# Side-chain replacements in a minibinder against a UDP-N-acetylglucosamine kinase

The target is a UDP-N-acetylglucosamine kinase from Ktedonobacteria, possibly a single domain of the protein. Its site spans helices, a strand and neighboring loops, and the binder is a helical protein of 81 residues.

Target sequence: MLVKVFVLGRPGSGKTTAIHHLLKLARQSNFTALHMDDYRILHRMSQEDTRHIRFRTTAYGGFDVLDLSVFDTALHILEQQVQALANLEQDGIVTIEFARNDYWQALQQFSAGFLQDAYVFFVDADLDTCIDRIYQRIESSEVTNNHFVSDYIMRTYYDHDNWLYMCSHMNAHLRSEQQIYKEVRAFRNAGNLQALLDIIEDFAKQLFQREFQQTIIPQKVLTHA

Starting binder: MRRRRLFPKFPLFFRAVAFVVNDPRLDRLERQFSRAAARGNVRAMLRYARRALRYLERLARSNRNYRHLVRRFRRFVRRLA

Co-folded model of the target and the binder:
Amino acid sequence: MLVKVFVLGRPGSGKTTAIHHLLKLARQSNFTALHMDDYRILHRMSQEDTRHIRFRTTAYGGFDVLDLSVFDTALHILEQQVQALANLEQDGIVTIEFARNDYWQALQQFSAGFLQDAYVFFVDADLDTCIDRIYQRIESSEVTNNHFVSDYIMRTYYDHDNWLYMCSHMNAHLRSEQQIYKEVRAFRNAGNLQALLDIIEDFAKQLFQREFQQTIIPQKVLTHA
Amino acid sequence: MRRRRLFPKFPLFFRAVAFVVNDPRLDRLERQFSRAAARGNVRAMLRYARRALRYLERLARSNRNYRHLVRRFRRFVRRLA
């Protein structure tokens, strides 16, 4: 059984750190740990847009979206790709990563059946911190150009989003007969790495106990070998 | 662009595997497979799928997350033959 875990937040919010740690904990407990994002789908769409009608290329191998309808198309494709893997014979998780300024509208692009057994984790950080992290990633020797978002797009499209409203709304639905998601969590990433890792470990512990009836192996024991 | 009735699901599965693995060679093979599927060229589809399976088997020797993908992909290749 492949459990769906949405990991959402602005570019540079700390989603990559959260995802990496969650996948590591799953692998350490002998679960399949897969990751999918909409960026690679959008990137492929931008490469196919040879007339530059829907996308514009940017510095560092990135792209800007000119036609916002591609965001919805990418989420439809993302659901289809995750569902294509649903018949794997091993228990595990698939993390599903994207960023939008309107998560209410974005999550409505997925079928209700796809959402009703999913976990959701929001990672929030202030805009200037996100921008700084994006540029730090470019300057490192291991820059991934696939995740560059320009300062302009960060300050216009990603300046605000509705993750806090979505957390309140989604949690209200969890308590009703109209339950859509299994669990919704959020974390304000103020730069304390250990706090982020601790909340991910608590989230993973509850998820693995609930879905697989398994206690995770503590990472600290493994790192002192 | 019109998808051929015979192969509506084959490019989707291969593409999902390629995106999960995130490997440039597997991505290239998937694109070649999808072009062959759009033309209805079953012989070319099978050739690219077999190359992808051999490469995925090599990746799975060092990454056990891919073992179940290899088993599922092997069944996928058999269905093409």

All structures here are computed models, so every effect on binding is a prediction rather than a measurement.

Initially, the binder's first helix lies against target L34, M36 and the helical stretch from Q80 to L85, and also reaches R40 and R44. Its second helix meets target R44 and Q47, and its fourth meets N30, A33, L88 and Q90. Each variant is compared with the parent sequence, meaning the best design up to that point.

## F19W

With F19W, predicted binding goes down. Binder F19, in the first helix, rests against target R40, I41, R44 and Q81 and hydrogen-bonds to R40 through the backbone. The tryptophan variant cannot be placed reliably, perhaps because the larger ring does not fit, and the parent sequence stands.

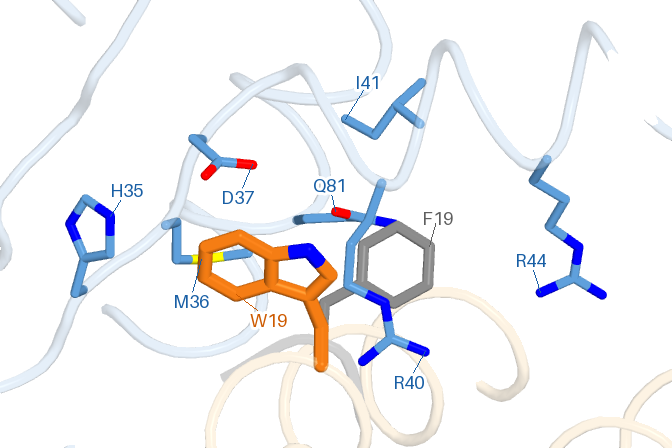
F19W near target R40, I41, R44 and Q81, with the old side chain in gray, the new one in orange and target residues in blue. Here and below, any dashes link polar atoms that lie close in one sampled model; the text follows the consensus of the predictions, so the two can differ.

## L12M

The replacement L12M makes the predicted hold far tighter. In the first helix, leucine contacts target Q80, Q81 and A84, whereas methionine keeps only the glutamines. Meanwhile, binder F13 gains target L85, R15 hydrogen-bonds to Q81, and F19 trades R44 for M36. The flexible, unbranched methionine may let the whole helix settle better. This variant becomes the parent sequence.

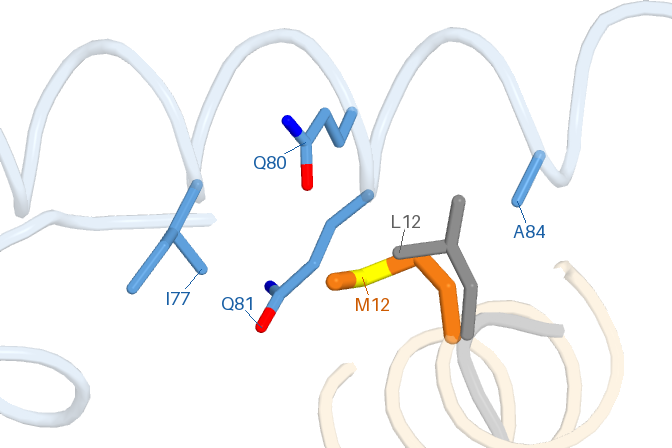
L12M beside target I77, Q80, Q81 and A84.

## F19S

In terms of predicted binding, F19S is neither a gain nor a loss. Serine gives up the ring's packing against target M36, D37, R40, I41 and Q81, and only grazes the surface. Binder R15 loses its hydrogen bond to Q81, but D27 forms a salt bridge with target R40, which may compensate. The parent sequence retains F19.

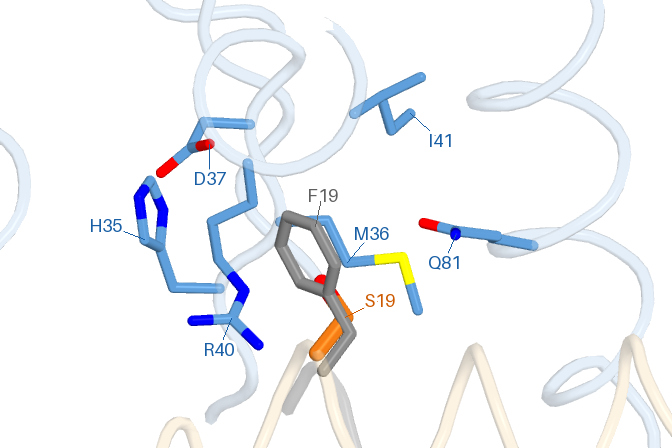
F19S with target M36, D37, R40, I41 and Q81.

## F13N and A16L

When F13N and A16L are made together, predicted binding falls sharply. Both lie in the first helix, where F13 contacts target L85 and A16 sits against Q81 and L85. The model finds no dependable arrangement for the variant. Lost nonpolar contact at 13 or crowding at 16 could be responsible, and neither replacement is kept.

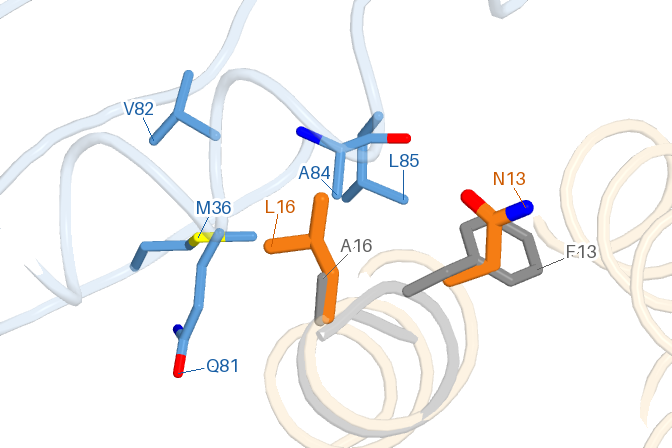
F13N and A16L, laid onto the earlier design's pose, near target M36, Q81, A84 and L85.

## R15Q

Under R15Q, the modeled hold is looser. Binder R15, in the first helix, hydrogen-bonds to target Q81 and lies against R44 despite their shared positive charge. Glutamine keeps the bond but leaves R44, while binder F19 moves from M36 and D37 toward R44. The altered packing may outweigh any relief of repulsion, and arginine stays.

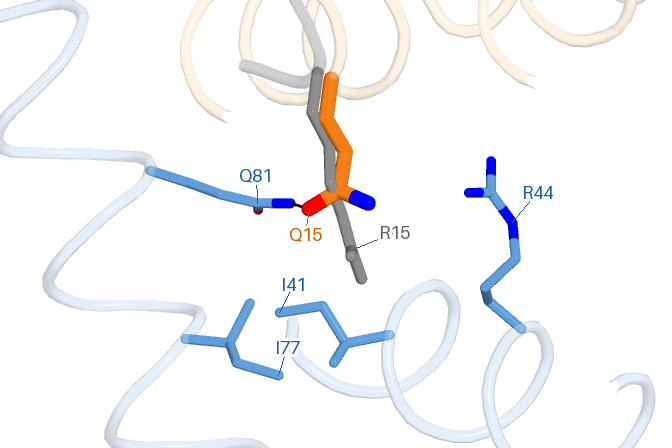
R15Q among target I41, R44, I77 and Q81.

## F19S and R72V

The pairing of F19S with R72V is a predicted improvement over the parent sequence. S19 again makes only glancing contact, and binder D27 again pairs with target R40. In the fourth helix, R72 merely brushes target N87 and L88, whereas valine packs against L88. Binder H68 also meets L88, losing its hydrogen bond to Q90.

Because F19S alone is neutral, the gain probably comes from placing nonpolar valine against leucine, although R72V is not tested separately. Both replacements are carried forward.

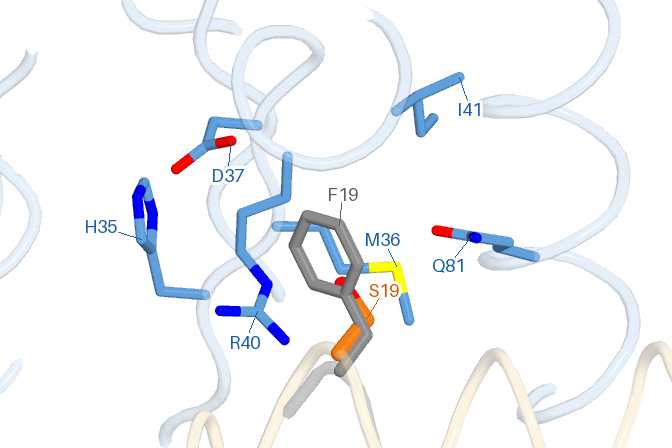
F19S with target H35, M36, R40 and Q81.

## V20N

With V20N, binding is expected to weaken. Valine, in the first helix, fits against target L34, M36 and L85. Asparagine instead lies against H35 and hydrogen-bonds to its backbone, and the binder shifts, costing H68 and L69 their contact with target L88. The polar bond appears a poor exchange for hydrophobic packing, and V20 remains.

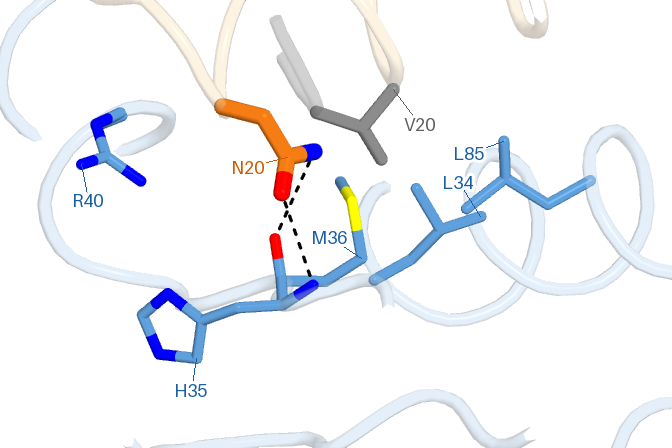
V20N near target L34, H35, M36 and L85.

## A16T

The replacement A16T leaves the predicted hold far looser. Alanine's methyl group sits against target Q81 and L85, and with threonine the binder has no well-defined position. A side chain branching next to the backbone may be too bulky here, and it also favors helices less. Alanine is retained.

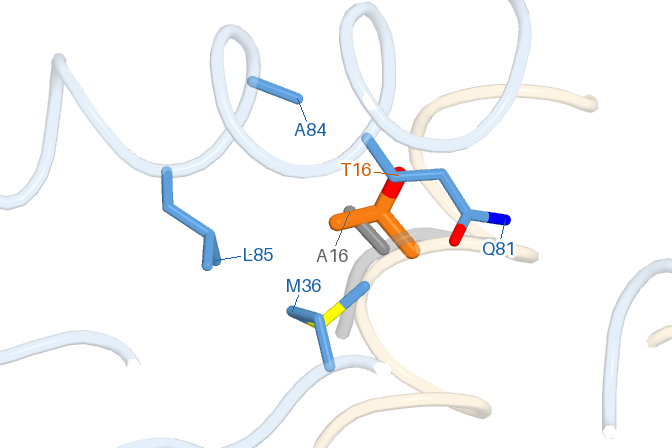
A16T facing target M36, Q81, A84 and L85.

## M12N

For predicted binding, M12N is a large step backward. Methionine lies along target Q80 and Q81, but the asparagine variant yields no trustworthy complex. Although these glutamines have polar tips, their stems probably suit a longer, nonpolar partner. The parent sequence keeps M12.

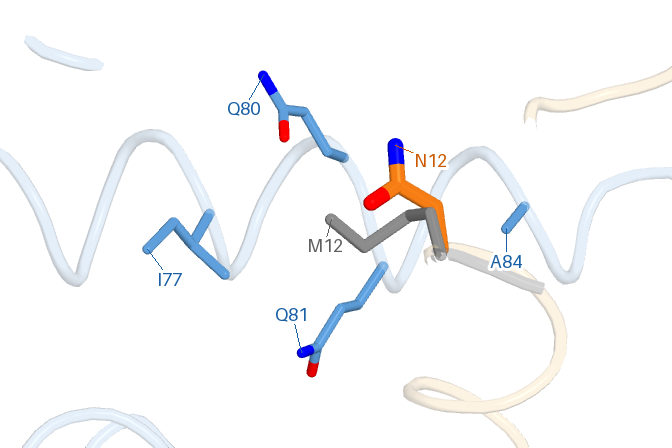
M12N next to target I77, Q80, Q81 and A84.

## F13M

If F13M is made, computed binding declines. In this parent sequence, F13 only skims target A84 and L85. Methionine packs against A84 and binder S34 gains a hydrogen bond to target R44, but binder V20 loses L85. That loss may matter more than the gains, and phenylalanine stays.

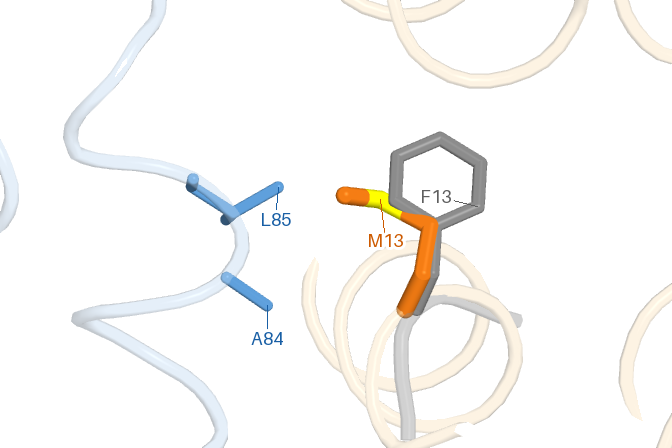
F13M beside target A84 and L85.

## A16V

With A16V, the modeled hold is much looser. Alanine's contact with target Q81 and L85 gives way to an unresolved binding position. Valine resembles threonine in shape but lacks its hydroxyl, so their shared result implicates size or branching more than polarity. A16 is kept.

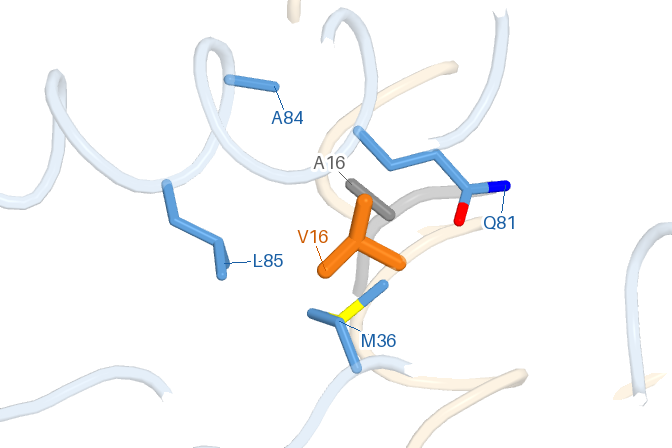
A16V facing target M36, Q81, A84 and L85.

## R71L and V72E

Together, R71L and V72E are a major predicted setback. In the fourth helix, R71 has no persistent target contact, while V72 rests on target L88. The variant cannot be positioned with confidence. Placing a charge against leucine is a plausible cause, but the two effects cannot be separated, and both replacements are dropped.

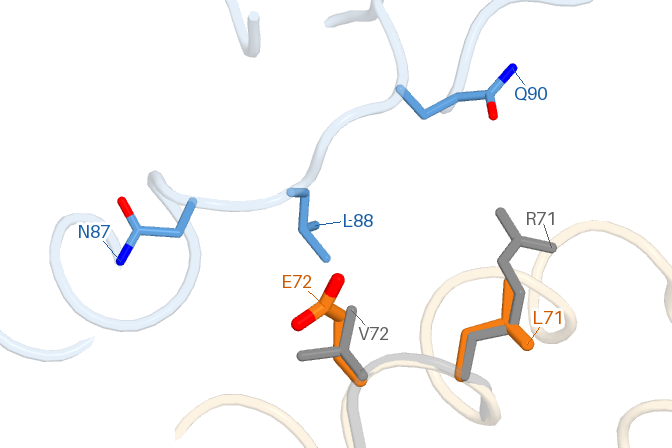
R71L and V72E, laid onto the earlier design's pose, near target N87, L88 and Q90.

## H68A

When H68A is made, predicted binding goes up. Histidine, in the fourth helix, lies against target L88. Alanine contacts Q90 instead, and binder R75 gains a salt bridge with target E89. The small, helix-favoring residue may allow a closer approach to this loop. The variant becomes the parent sequence.

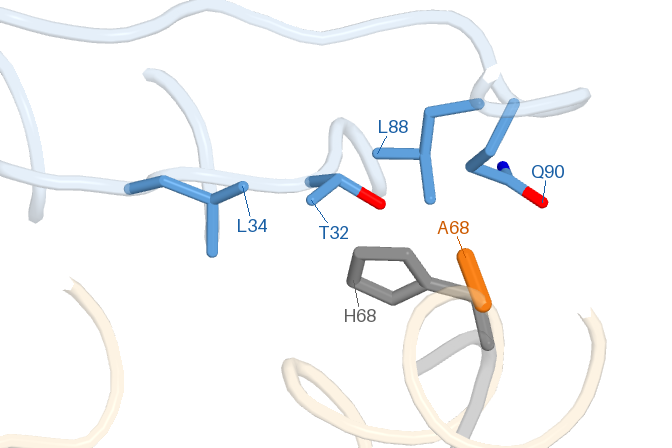
H68A among target T32, L34, L88 and Q90.

## V20N with A68 present

In this background, V20N loosens the computed hold greatly. Asparagine again abandons target L34, M36 and L85 for a hydrogen bond to the H35 backbone. The binder moves, and although it forms some new contacts, its R31, N65 and A68 lose target Q47, A33 and Q90, respectively. Valine appears to anchor the wider interface and is retained.

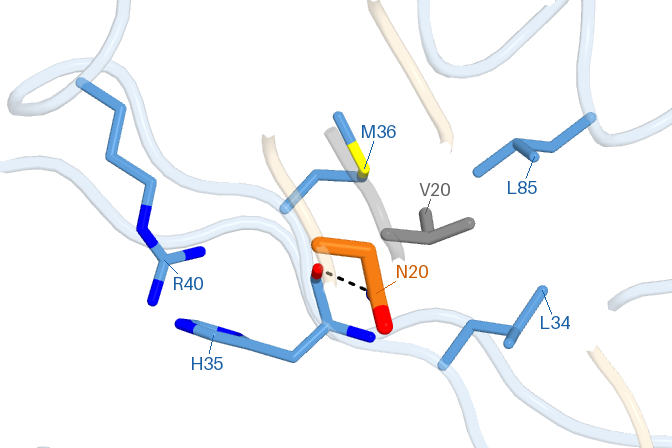
V20N near target L34, H35, M36 and L85.

## V72T

In predicted binding, V72T is about level with the parent sequence. Threonine, shaped much like valine, preserves contact with target L88 and adds N87. Binder F13 gains target A84 and L88, but F13 and V20 lose L85, and the salt bridge from binder R75 to target E89 disappears. These changes seem to cancel, and V72 stays.

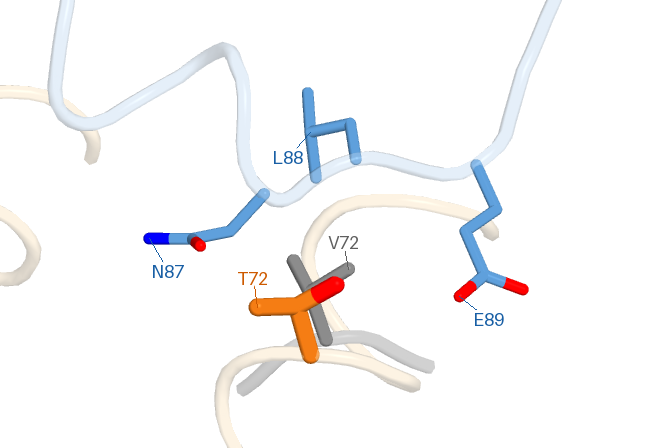
V72T beside target N87, L88 and E89.

## R15Q with S19, A68 and V72 present

If R15Q is made here, predicted binding stays about the same. Glutamine retains arginine's packing against target R44 without the like charge and adds a hydrogen bond to Q81, while binder S34 bonds to R44. These favorable-looking contacts do not explain the lack of gain. The earlier penalty may have depended on F19, now absent. The parent sequence keeps R15.

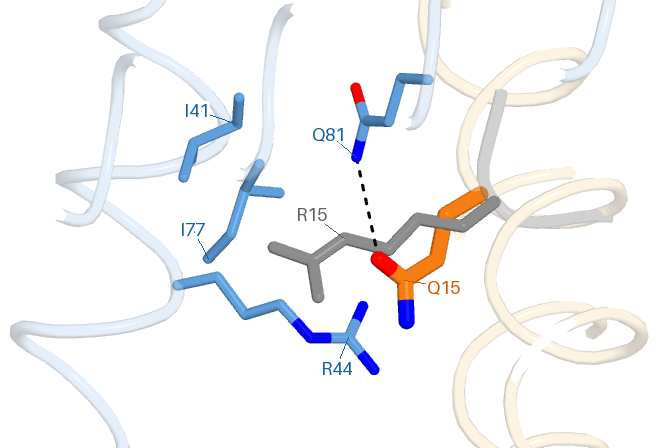
R15Q among target I41, R44, I77 and Q81.

## The resulting design

The best design carries L12M, F19S, H68A and R72V. It is predicted to bind far better than the starting binder, and its interface is modeled with confidence.

Final binder: MRRRRLFPKFPMFFRAVASVVNDPRLDRLERQFSRAAARGNVRAMLRYARRALRYLERLARSNRNYRALVRVFRRFVRRLA

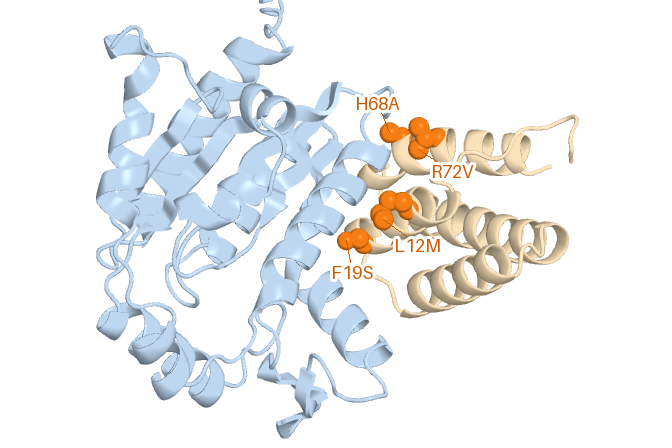
The final complex, with the target in pale blue, the binder in pale orange and side chains that differ from the start as orange spheres.

## What the target asks of a binder

The predictions favor a closely fitted, largely nonpolar first helix. Binder position 12 prefers methionine along target Q80 and Q81, position 13 phenylalanine near L85, position 16 a small alanine against Q81 and L85, and position 20 valine against L34, M36 and L85. Position 19 does as well with serine as with phenylalanine.

In the fourth helix, the models favor alanine at 68 beside target Q90 and a compact valine or threonine at 72 against L88, which binder L69 also contacts. Around these contacts, binder D27, E30 and R75 form salt bridges with target R40, R44 and E89, respectively, although none is tested directly.

The predictions argue against enlarging position 16, placing asparagine at 12 or 20, using methionine at 13 or tryptophan at 19, and combining L71 with E72. Nor do they reward glutamine at 15, even though it removes a like charge from beside target R44.